# Nanobody variants against a plasmid stabilization protein

The target was a plasmid stabilization protein from the Terrabacteria group.

Target sequence: MNSYEIIVTPDAEADLYEIKNYIAKTLLVSDVALNYIRVIRNEMEKLSYMADSIAPVAREPWHSRGVRKISAKNFYIYYRPDEVSGRVYVLNVIYAKRDQLKVLNKMNLYD

Starting nanobody (VHH), numbered sequentially along the chain: EVQLVESGGGLVQPGGSLRLSCAASGFTFSRPTMSWVRQAPGKGLEWVATIFQFLGLPDYVDSVKGRFTISRDNAKKSLYLQMNSLRAEDTAVYYCAKNKGDIGNHSFDYRGQGTLVTVSS

All structures and effects described here were computed predictions, and none was measured in a laboratory.

## Round 1: Q53R

Incorporating Q53R was predicted to reduce affinity. Gln53, in the binder's CDR2 loop, had only grazed target Glu13, and the arginine variant could not be placed reliably on the target. The contacts did not explain the loss, since arginine would ordinarily suit a nearby glutamate. The starting design remained the baseline.

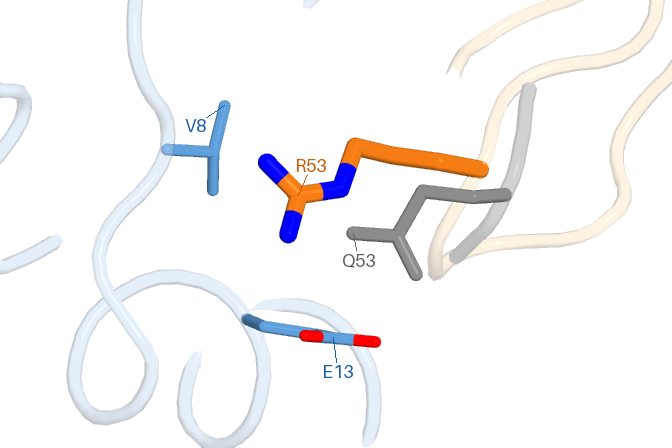
Q53R overlaid on the baseline pose near target Val8 and Glu13, with the old side chain gray, the new one orange and target residues blue. These views use one predicted model apiece and draw its polar contacts as dashes; the text counts only contacts that most of the models share.

## Round 2: F54Q

Within the binder, the F54Q change decreased predicted affinity and was dropped. Phe54 in CDR2 had rested against target Val8, Glu13 and Leu16, where a strand meets a helix. Glutamine gave no dependable model of the complex, probably because a polar amide was a poor match for this largely nonpolar patch.

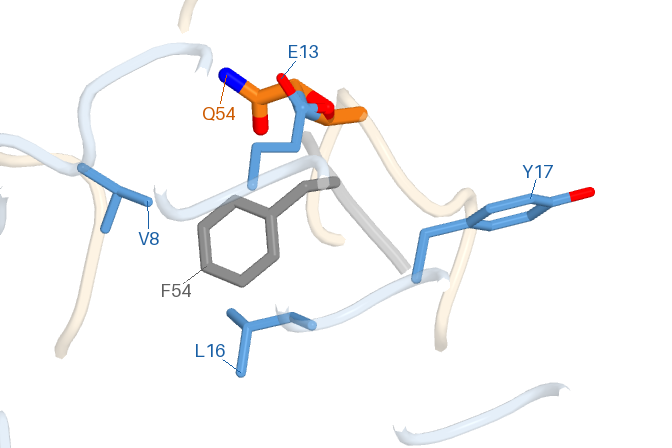
F54Q beside target Val8, Glu13, Leu16 and Tyr17.

## Round 3: D102T

The computed binding outlook for D102T was negative. Asp102 in the binder's CDR3 had lain along a target strand, pairing backbone to backbone with Ile6, touching Ile7 and Val8, and hydrogen bonding to the Val8 backbone. With threonine the binding mode became uncertain, suggesting that a neutral, branched residue could not sustain this arrangement. Aspartate was retained.

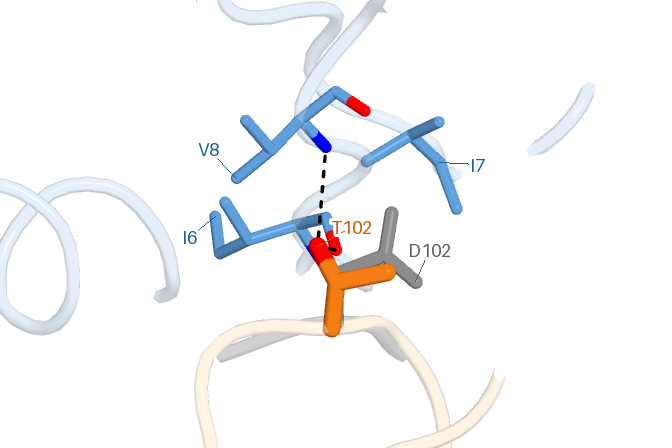
D102T with target Ile6, Ile7 and Val8.

## Round 4: N105R

For N105R, the predicted effect on binding was an increase. Asn105 in CDR3 had scarcely reached target Glu45, whereas arginine formed a salt bridge and a backbone hydrogen bond with it. Arginine also lay against target Arg41, bringing like charges together, but the pairing with Glu45 apparently outweighed that cost. N105R entered the baseline.

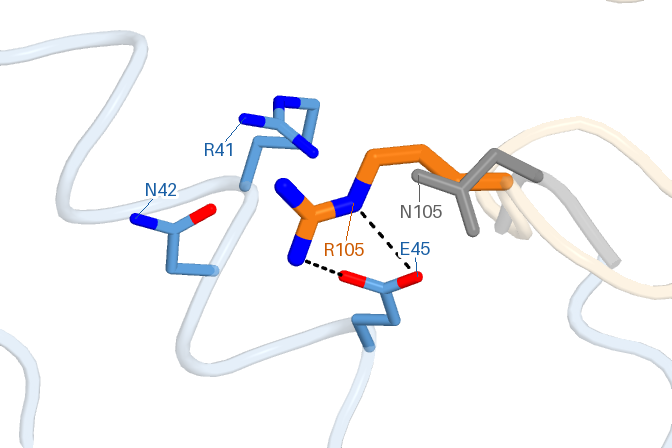
N105R near target Arg41, Asn42 and Glu45.

## Round 5: D102K

The D102K variant was predicted to be a severely impaired binder and was set aside. Binder Asp102 had hydrogen bonded to the target backbone at Ile6 and Val8, but lysine left the complex without a credible arrangement. A long, positive side chain probably could not replace a short hydrogen bond acceptor beside this strand.

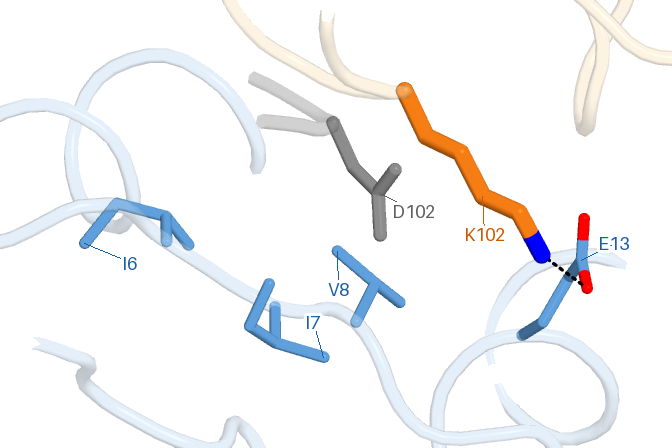
D102K with target Ile6, Ile7, Val8 and Glu13.

## Round 6: G101K

With G101K, the modelled affinity fell sharply, so glycine stayed. Gly101 in CDR3 had made a backbone hydrogen bond to target Glu5. Although lysine offered a complementary charge, the variant had no well-defined position on the target. The loop may have needed the small size or backbone freedom of glycine to approach the strand.

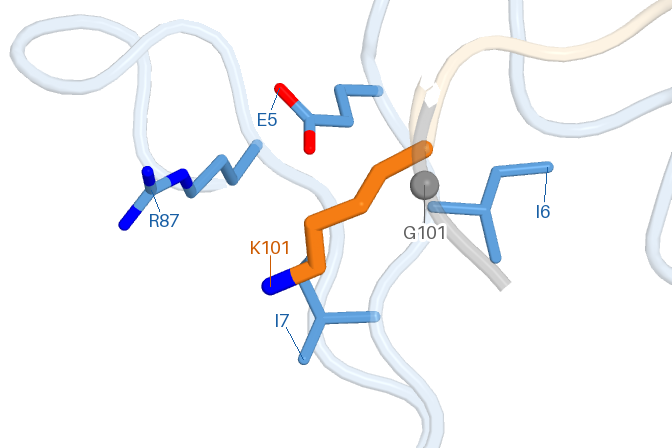
G101K superimposed on the baseline pose, with target Glu5, Ile6, Ile7 and Arg87.

## Round 7: F54R

Incorporating F54R was predicted to reduce affinity greatly. Binder Phe54 had contacted target Val8, Glu13 and Leu16 and, in this baseline, made a backbone hydrogen bond to Tyr17. Arginine yielded no trustworthy complex and was rejected. Together with F54Q, this suggested that covering nonpolar surface mattered more here than offering Glu13 a polar partner.

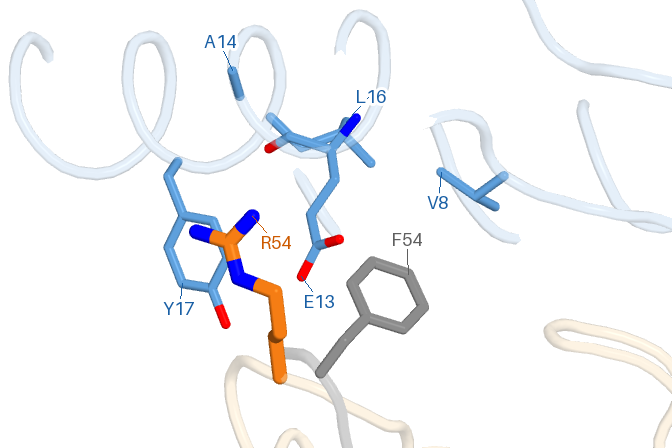
F54R laid onto the baseline pose, with target Val8, Glu13, Ala14, Leu16 and Tyr17.

## Round 8: G101R

In the binder's CDR3, the G101R change greatly decreased expected affinity. Glycine had supplied a backbone hydrogen bond to target Glu5, while the contacts of arginine could not be assigned with confidence. As with lysine, a long side chain seemed to disturb the loop's fit, despite the nearby negative charge. The baseline was unchanged.

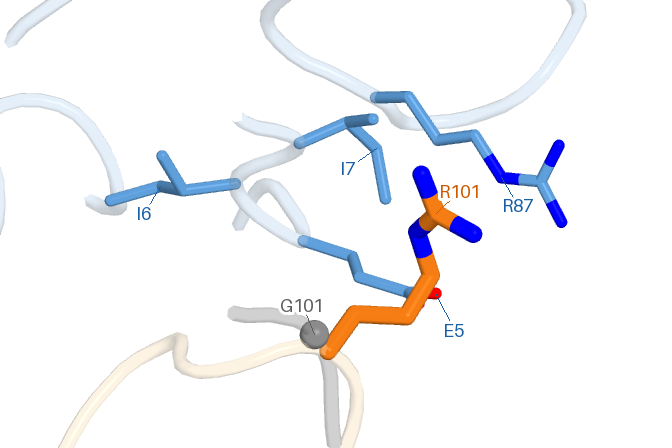
G101R overlaid on the baseline pose near target Glu5, Ile6, Ile7 and Arg87.

## Round 9: L55W

The predicted binding outlook for L55W was roughly neutral. Leu55 in CDR2 had sat against the target's helical residues Leu16, Tyr17 and Ile37. Tryptophan kept Leu16 and Ile37 but exchanged Tyr17 for Lys20. The surface appeared to accommodate a larger hydrophobic group without rewarding it, and leucine remained.

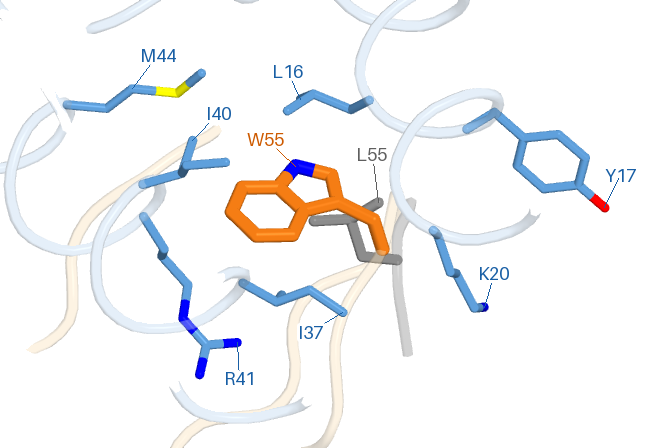
L55W among target Leu16, Tyr17, Lys20, Ile37, Ile40, Arg41 and Met44.

## Round 10: Q53R

For Q53R, now made alongside N105R, the computed effect on binding was an increase, and the change joined the baseline. Binder Gln53 had lacked any consistent target contact. Arginine formed a salt bridge with target Glu13 and a hydrogen bond to the Val8 backbone, taking over both from binder Arg31. Target Arg41 lost its salt bridge with binder Asp59, but gained contact with binder Phe54 and a backbone hydrogen bond with binder Ile103.

The same change had been unfavorable in round 1, and the two backgrounds differed only by N105R. Binder Arg105 may have steadied an orientation in which Arg53 could reach its partners.

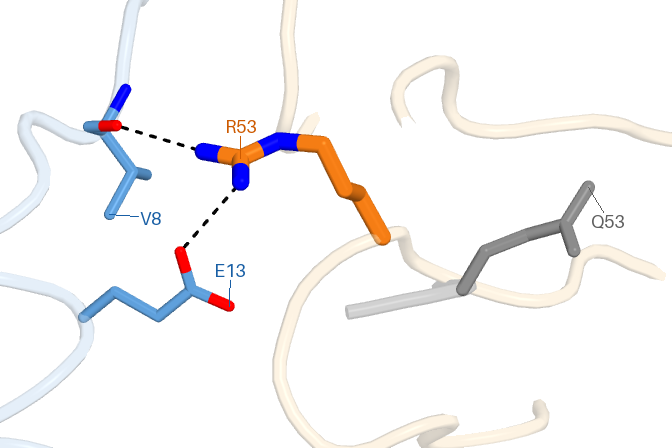
Q53R beside target Val8 and Glu13.

## Round 11: L55M

The L55M variant was modelled as an approximately equivalent binder and was not adopted. Like leucine, methionine touched target Leu16, Tyr17, Lys20 and Ile37, consistent with their similar size and nonpolar character. Contacts shifted elsewhere without evident net benefit: for example, binder Leu57 gained target Leu34, while binder Phe54 lost target Arg41.

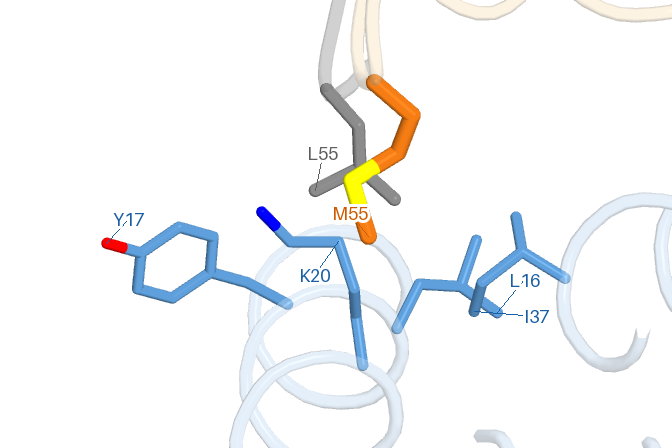
L55M with target Leu16, Tyr17, Lys20 and Ile37.

## Round 12: G101D

With G101D, predicted affinity fell steeply, and glycine was kept. In place of glycine's backbone hydrogen bond to target Glu5, aspartate lay against Glu5 and Ile6 and hydrogen bonded to the Ile6 backbone. Binder Asp59 also regained its salt bridge with target Arg41. These contacts did not account for the drop. Repulsion from Glu5 was possible, but positive residues had also fared badly, so a need for glycine was the simpler inference.

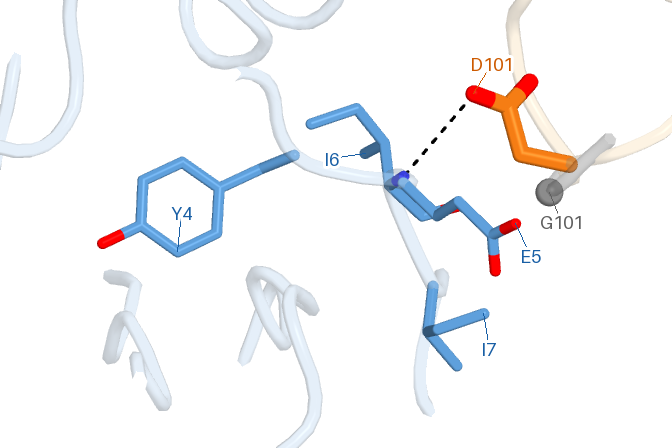
G101D beside target Tyr4, Glu5, Ile6 and Ile7.

## Round 13: D102W

Incorporating D102W was expected to weaken binding severely. Binder Asp102 had touched target Val8 and hydrogen bonded to the backbone at Ile6 and Val8, whereas tryptophan produced no convincing placement. Threonine, lysine and tryptophan had now all fallen short, suggesting a specific need for the compact carboxylate. The baseline kept aspartate.

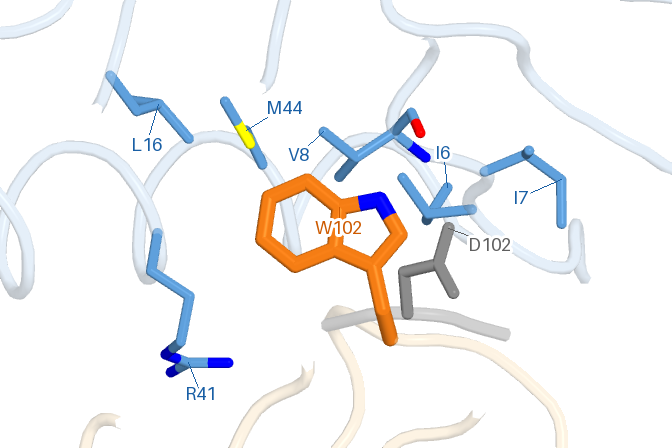
D102W superimposed on the baseline pose, with target Ile6, Ile7, Val8, Leu16, Arg41 and Met44.

## Round 14: I103K

Within the binder, I103K caused a large decrease in predicted affinity and was discarded. Ile103 in CDR3 had nestled between the target's strand residues Ile6 and Val8 and helical residues Arg41, Met44 and Glu45. The lysine variant could not be positioned reliably, plausibly because burying a charge among these nonpolar groups was too costly.

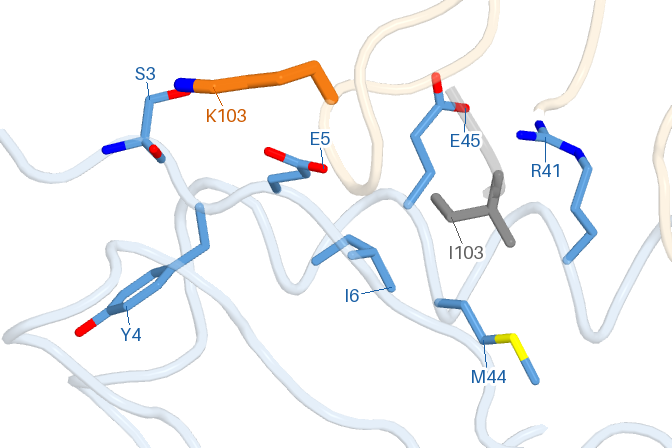
I103K laid onto the baseline pose, with target Ser3, Tyr4, Glu5, Ile6, Arg41, Met44 and Glu45.

## Round 15: L55F

For L55F, the modelled binding outlook was about neutral, leaving leucine in place. Phenylalanine covered the same target residues, Leu16, Tyr17, Lys20 and Ile37, while neighboring binder Phe54 lost contact with target Arg41. Position 55 again seemed indifferent to the exact shape of its hydrophobic side chain.

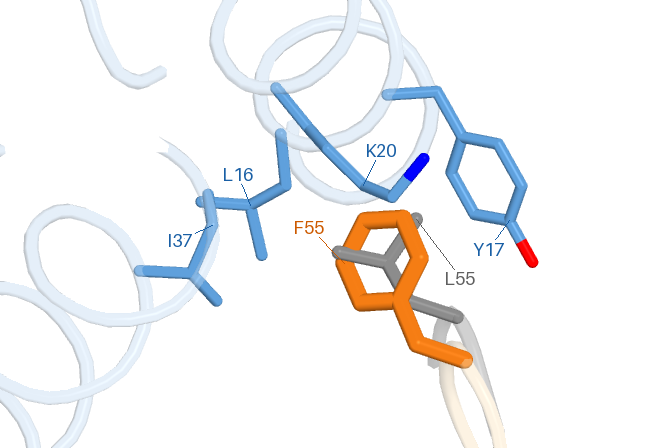
L55F against target Leu16, Tyr17, Lys20 and Ile37.

## Round 16: F54I

The predicted effect of F54I was an increase in binding, and the change was carried forward. Binder Phe54 had touched target Val8, Glu13, Leu16 and Arg41, of which isoleucine kept only Val8 and Glu13. Binder Leu57 exchanged target Arg38 for Leu34, and binder Pro58 and Ile103 lost backbone hydrogen bonds to target Arg38 and Arg41, respectively.

The contacts alone did not explain the gain. Isoleucine preserved the nonpolar character that glutamine and arginine lacked, and being smaller than phenylalanine, it may have let CDR2 settle more comfortably.

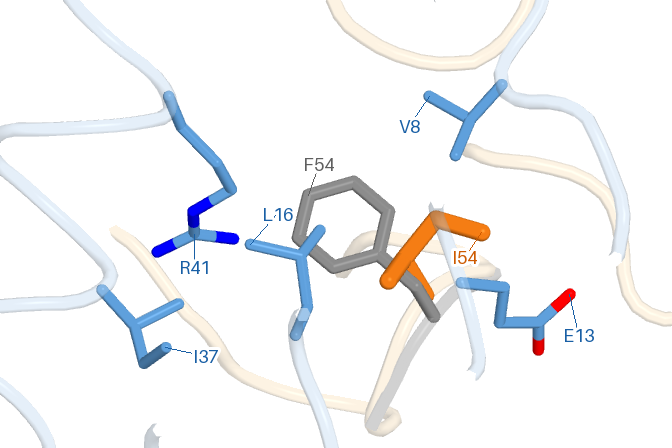
F54I with target Val8, Glu13, Leu16, Ile37 and Arg41.

## Round 17: R105K

The R105K variant was predicted to be an impaired binder, so arginine was retained. Lysine preserved the packing and backbone hydrogen bond with target Glu45 but lost the salt bridge. Positive charge alone was apparently insufficient, and arginine's longer reach and broad guanidinium group probably suited the carboxylate better.

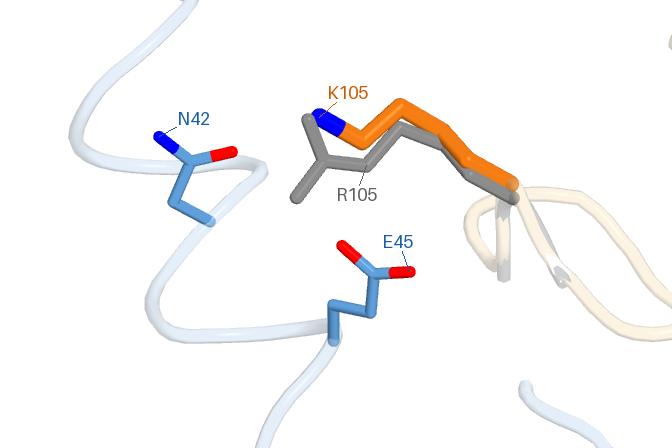
R105K near target Asn42 and Glu45.

## The final design and what the target favors

The best design combined Q53R/F54I/N105R. It ranked far above the start in predicted binding, and its interface was modelled with confidence.

Final sequence: EVQLVESGGGLVQPGGSLRLSCAASGFTFSRPTMSWVRQAPGKGLEWVATIFRILGLPDYVDSVKGRFTISRDNAKKSLYLQMNSLRAEDTAVYYCAKNKGDIGRHSFDYRGQGTLVTVSS

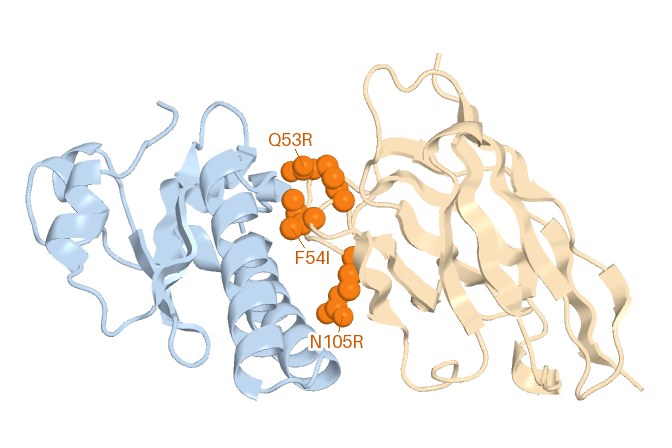
The final complex, with the target pale blue, the binder pale orange and side chains that differ from the start shown as orange spheres.

In the binder's CDR3, the predictions favored a close fit along the target strand from Glu5 to Val8: glycine at 101, aspartate at 102 for hydrogen bonds to the target backbone, and nonpolar isoleucine at 103 between strand and helix. At 105 they preferred arginine, paired with target Glu45, over asparagine or lysine.

In CDR2, they favored arginine at 53 facing target Glu13, a benefit seen only with binder Arg105 present. Position 54 did best with a compact hydrophobic residue, while 55 accepted leucine, methionine, phenylalanine or tryptophan about equally. Binder Phe52, Leu57 and Lys100 contacted target Arg41, Leu34 and Glu5, respectively, but were never varied.

The predictions argued against replacing binder Gly101 or Asp102, placing polar or charged residues at 54, or putting lysine at 103. A nearby target glutamate was not reason enough to add a positive charge: that helped only where the original side chain had made little contact.